Mutations in a minibinder against a bacterial GGDEF domain-containing protein

Our target was a bacterial GGDEF domain-containing protein, or possibly one domain of it: MEFSNDGIRDSLTGLMAPSLFYESADRLRSWADRKGESLALIAIDAENCDADQLISVARGMTAELRGGDLLTRIGQQKFALLLLGDRSSAGHVIFRLENTIKPRLSFRSIELDQGESIASALNRLNI

The starting design was a minibinder of 69 residues: MSKALKKRMKAWEEMLAAAEQVVKELPVKSVQHEFTRDHETKERRLIISVELESGEIITYKYEAEEEDN

Every structure here was predicted, and every binding outcome was inferred from those structures rather than measured.

The first variant, Arg8Ala, was predicted to improve binding over the starting design. In the binder's first helix, arginine had only grazed target Glu98, and alanine just reached target Phe95. Elsewhere, binder Leu16 settled against target Arg87 and Ser88, while binder Trp12 lost a hydrogen bond to the backbone of target Gly91. Removing a long, little-used side chain may have let the helix sit better. This variant became the running best.

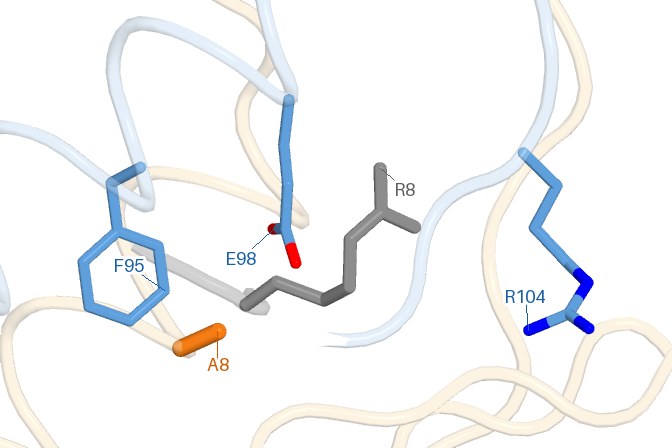
Arg8Ala is shown with the old side chain in gray, the new one in orange, and target Phe95, Glu98 and Arg104 in blue. The close-ups each come from a single predicted structure, whose polar contacts are dashed; the text goes by what most predictions agree on, which may be fewer bonds.

Adding Arg37Phe gave a variant that scored far above the running best. This position, on the binder's first strand, lay against target Arg104 both before and after. An aromatic ring can rest against an arginine without bringing positive charges together, which is a plausible reason for the gain. The binder's Met1 and Leu5 also picked up contacts with target Asn99 and Glu98, respectively. The mutation was carried forward.

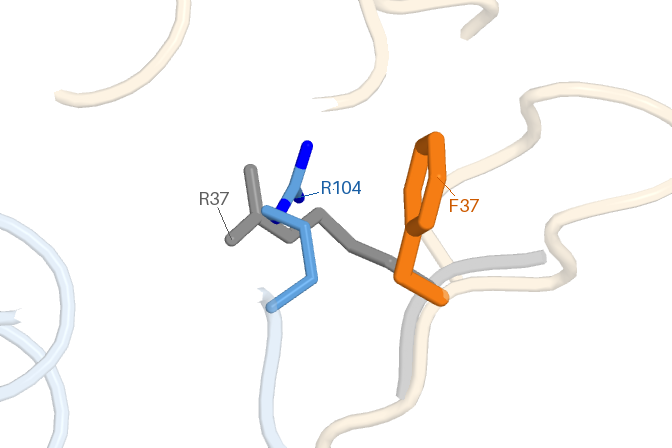
Arg37Phe is shown with target Arg104.

With Leu46Ile, the binder was predicted to bind much more weakly, and leucine stayed. Both side chains reached target Phe95 from the binder's second strand, so that contact alone did not explain the drop. However, binder Met1 and Leu5 lost contacts around target Glu98 and Asn99, even as the first strand gained some. Isoleucine branches closer to the backbone, and that shape may have shifted how helix and sheet met the target.

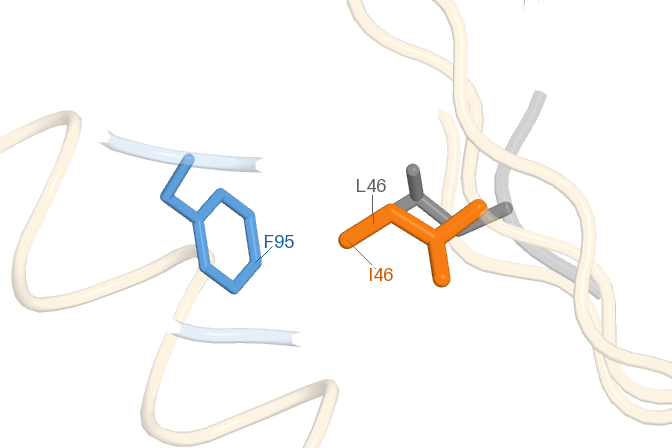
Leu46Ile is shown with target Phe95.

Next came His33Gln, which scored above the running best. Either residue joined the binder's first strand to target Ser109 through a hydrogen bond between backbones. But where histidine had simply leaned on target Arg87, glutamine hydrogen-bonded to that residue's backbone, suggesting that a flexible amide suited this spot. Binder Phe37 also gained a backbone hydrogen bond to target Ser106, though binder Glu13 lost its bond to target His92. The running best now carried Arg8Ala/His33Gln/Arg37Phe.

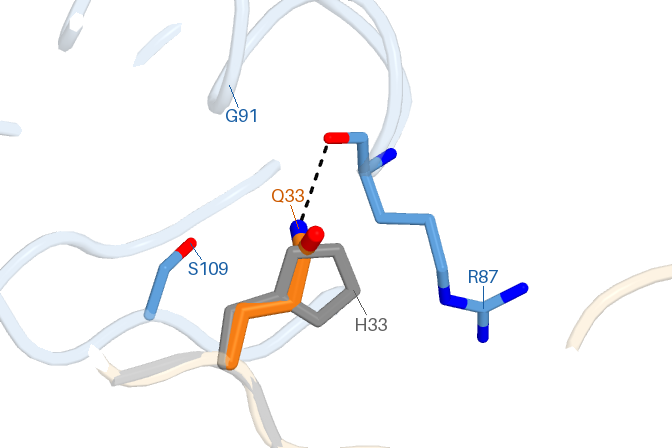
His33Gln is shown with target Arg87, Gly91 and Ser109.

Glu20Asp left predicted binding about the same and was not kept. From the binder's first helix, both acids formed a salt bridge with target Arg87. Apparently the shorter side chain still brought its charge close enough.

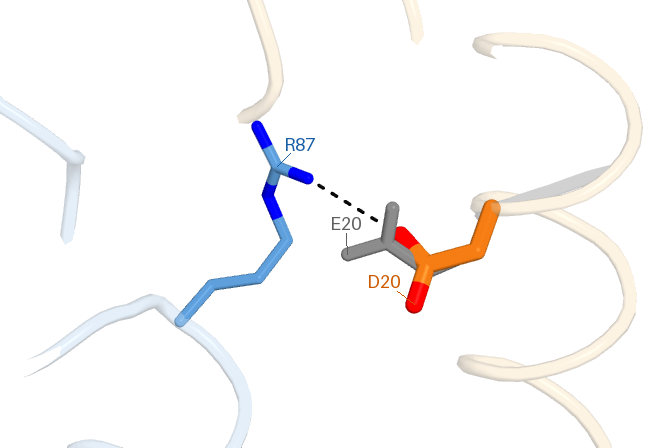
Glu20Asp is shown with target Arg87.

In the same helix, Met9Val scored level with the running best. Methionine had touched target His92 and Phe95, whereas the smaller valine reached only Phe95. The His92 contact therefore seemed dispensable, but with nothing gained overall, methionine remained.

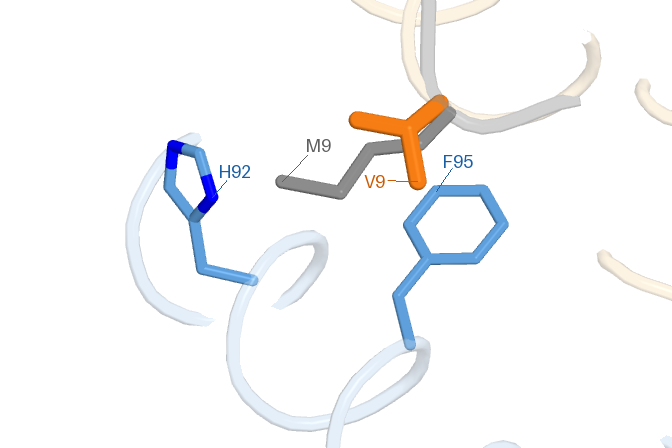
Met9Val is shown with target His92 and Phe95.

Gln32Met made no appreciable difference to predicted binding. On the binder's first strand, methionine preserved the contact with target Ile110 and extended to target Leu125. A nonpolar side chain is a natural partner for those residues, yet the added contact brought no evident benefit, and the mutation was set aside.

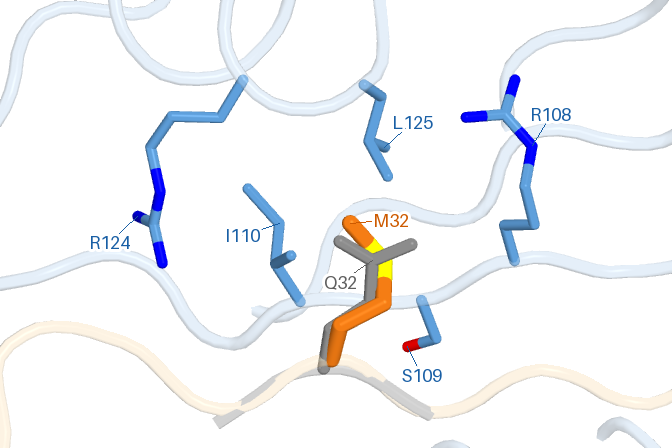
Gln32Met is shown with target Arg108, Ser109, Ile110, Arg124 and Leu125.

Further along that strand, Thr36Leu scored about the same as the running best. Threonine had rested against target Ser106, while leucine only brushed Ser106 and its neighbour Phe107. Close side-chain contact here did not appear essential. Threonine was retained.

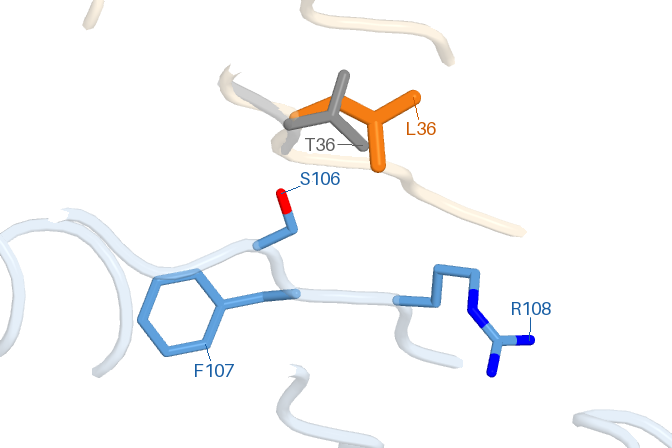
Thr36Leu is shown with target Ser106, Phe107 and Arg108.

The Met9Tyr variant was predicted to bind about as tightly as the running best. Tyrosine maintained the contacts with target His92 and Phe95 and added a hydrogen bond to His92. Such a bond replaces bonds to water, which may be why it earned little, and the mutation was not adopted.

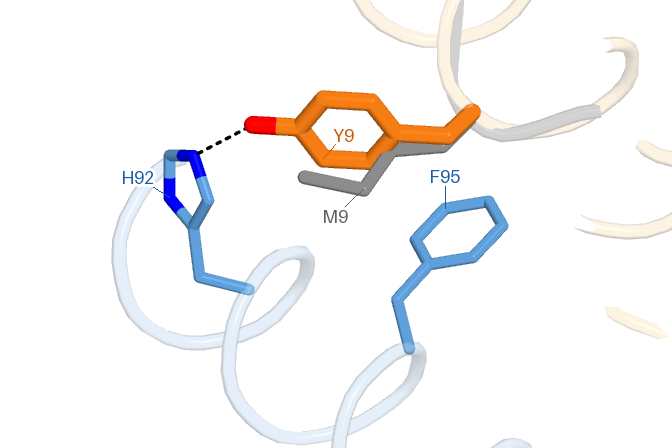
Met9Tyr is shown with target His92 and Phe95.

Phe35Gln was predicted to impair binding. From the binder's first strand, the ring had nestled among target Ile94, Phe95 and Phe107, a hydrophobic patch spanning a helix and a strand. Glutamine kept the backbone hydrogen bond to Phe107 but otherwise lay only against Ile94, and contacts near the binder's N-terminus were lost too. A polar amide probably covered this patch poorly. Phenylalanine stayed.

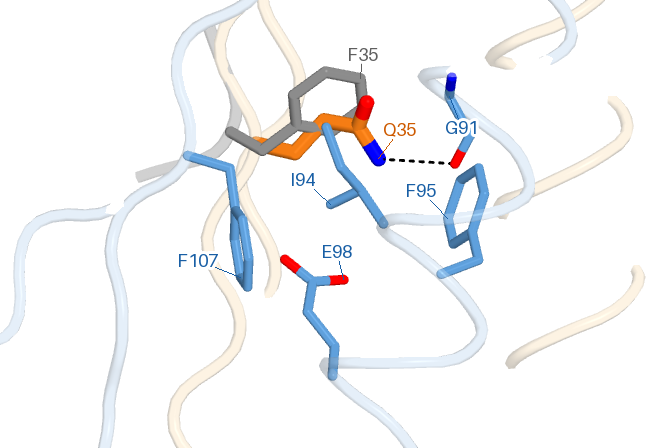
Phe35Gln is shown with target Gly91, Ile94, Phe95, Glu98 and Phe107.

At the same position, Phe35Leu scored on a par with the running best. Leucine contacted target Ile94, Phe95 and Phe107, reached Glu98 as well, and preserved the backbone pairing. Set beside the glutamine result, this suggested that the patch needed hydrophobic bulk, aromatic or otherwise. The running best was unchanged.

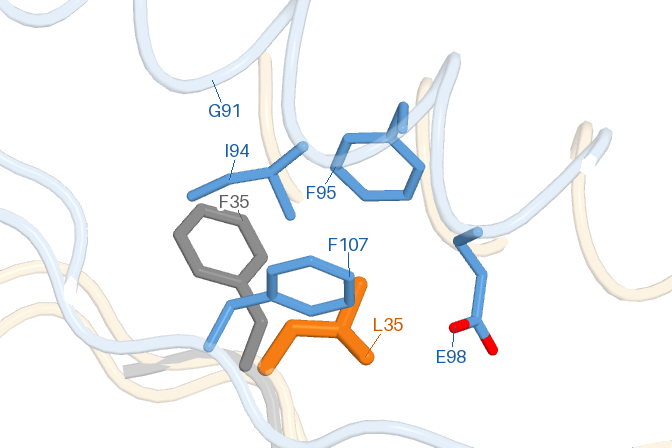
Phe35Leu is shown with target Gly91, Ile94, Phe95, Glu98 and Phe107.

Glu67Gln, in a loop near the binder's C-terminus, had essentially no effect on predicted binding. Glutamate had made a backbone hydrogen bond to target Arg104, which glutamine scarcely reached. Neither that bond nor the negative charge seemed to matter much, and the mutation was left behind.

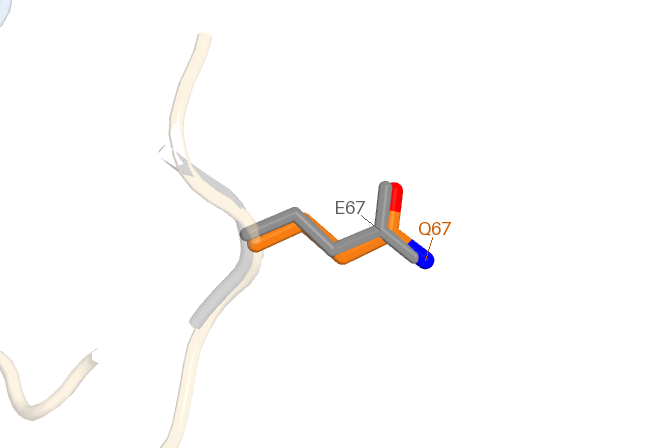
Glu67Gln is shown with no target residue close enough to be drawn.

Back on the first strand, Thr36His scored below the running best and was dropped. Histidine formed a hydrogen bond with target Ser106, but binder Met1, Leu5 and Ala8 lost their respective contacts with target Asn99, Glu98 and Phe95. Since leucine had been tolerated here, extra size alone was an unlikely cause. Accommodating the polar ring may have moved the binder at the expense of its helix.

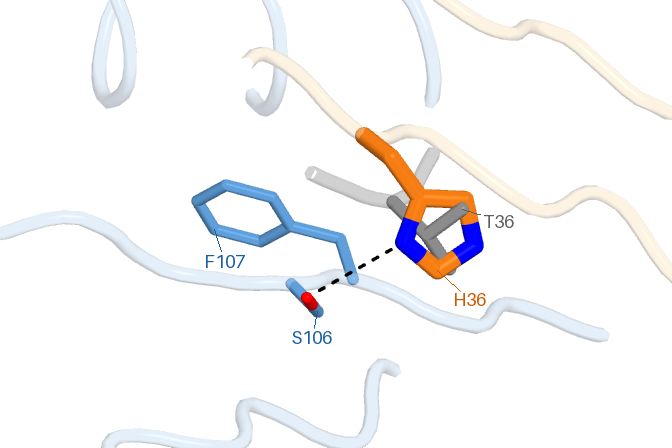
Thr36His is shown with target Ser106 and Phe107.

The variant with Gln33Met was predicted to bind more weakly. Methionine lay against target Arg87 and Ser109 and preserved the strand pairing, but the hydrogen bond to the Arg87 backbone was gone, as were contacts from binder Met1 and Leu5. Histidine had also lacked that bond and scored below glutamine, supporting the idea that the amide mattered. Glutamine was kept.

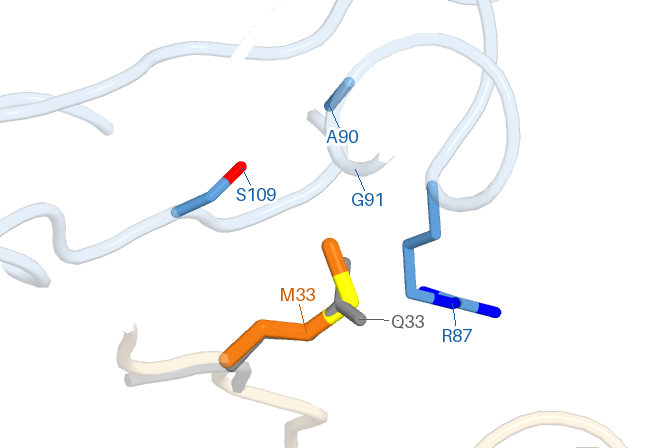
Gln33Met is shown with target Arg87, Ala90, Gly91 and Ser109.

His39Trp, in a binder loop, was predicted neither to improve nor to impair binding. Tryptophan stayed against target Arg104 but gave up histidine's hydrogen bond to that residue's backbone, and binder Phe37 lost its bond to target Ser106. The larger ring may have compensated, or those bonds may have contributed little. Histidine remained in the running best.

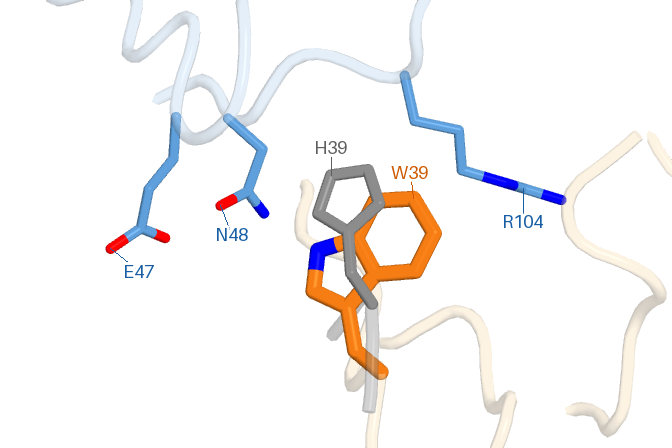
His39Trp is shown with target Glu47, Asn48 and Arg104.

At the binder's N-terminus, Met1Pro scored much like the running best and was not taken up. Proline touched target Asn99 just as methionine had, so this contact seemed to demand no particular shape.

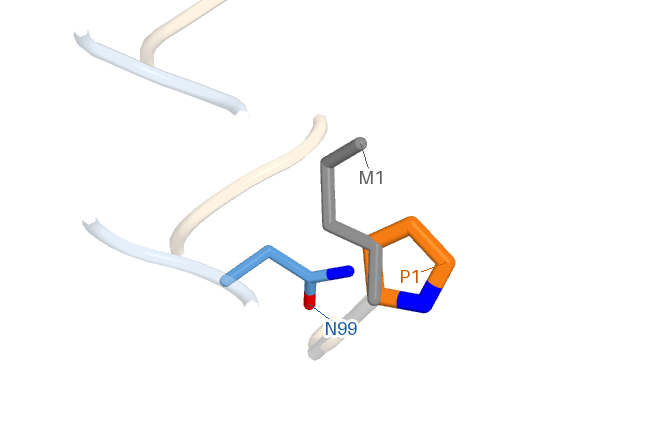
Met1Pro is shown with target Asn99.

The best design overall was therefore Arg8Ala/His33Gln/Arg37Phe, which scored far above the start and had a confidently predicted interface: MSKALKKAMKAWEEMLAAAEQVVKELPVKSVQQEFTFDHETKERRLIISVELESGEIITYKYEAEEEDN

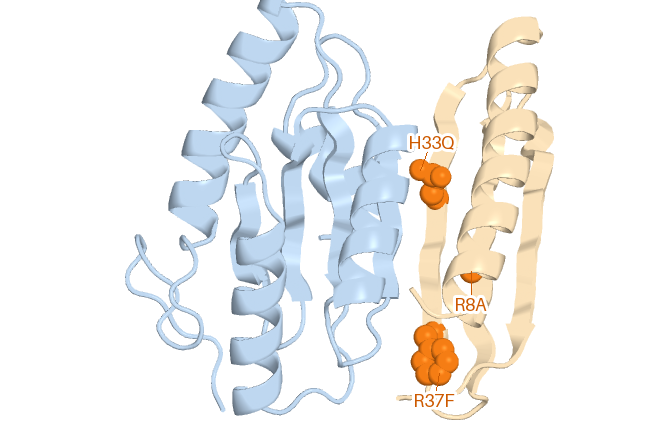
The whole final complex is shown with the target in pale blue, the binder in pale orange, and the side chains that differ from the start as orange spheres.

So what did this target want from a binder? The predictions favored a strand paired with the target's own, with binder positions 33 and 35 bonded to the backbones of target Ser109 and Phe107. Along that strand, they favored glutamine at 33 to reach the backbone of target Arg87, a hydrophobic residue such as phenylalanine or leucine at 35, and phenylalanine over arginine at 37, beside target Arg104. On the second strand, leucine was strongly preferred to isoleucine at 46.

Alongside, the binder's helix covered target Phe95 with Leu5, Met9, Trp12 and a small alanine at 8, while either acid at 20 paired with target Arg87. Binder Leu5 and Trp12 were never varied, so their importance rested on modelled contacts alone. Binder positions 1, 9, 32, 39 and 67 tolerated the substitutions tried.

The predictions argued against arginine at binder positions 8 and 37, histidine or methionine at 33, polar glutamine at 35, histidine at 36 and isoleucine at 46. Every variant that scored below the running best also lost contacts between the binder's N-terminal end and the target's helix, so the favored designs appeared to be those that kept helix and strand seated together.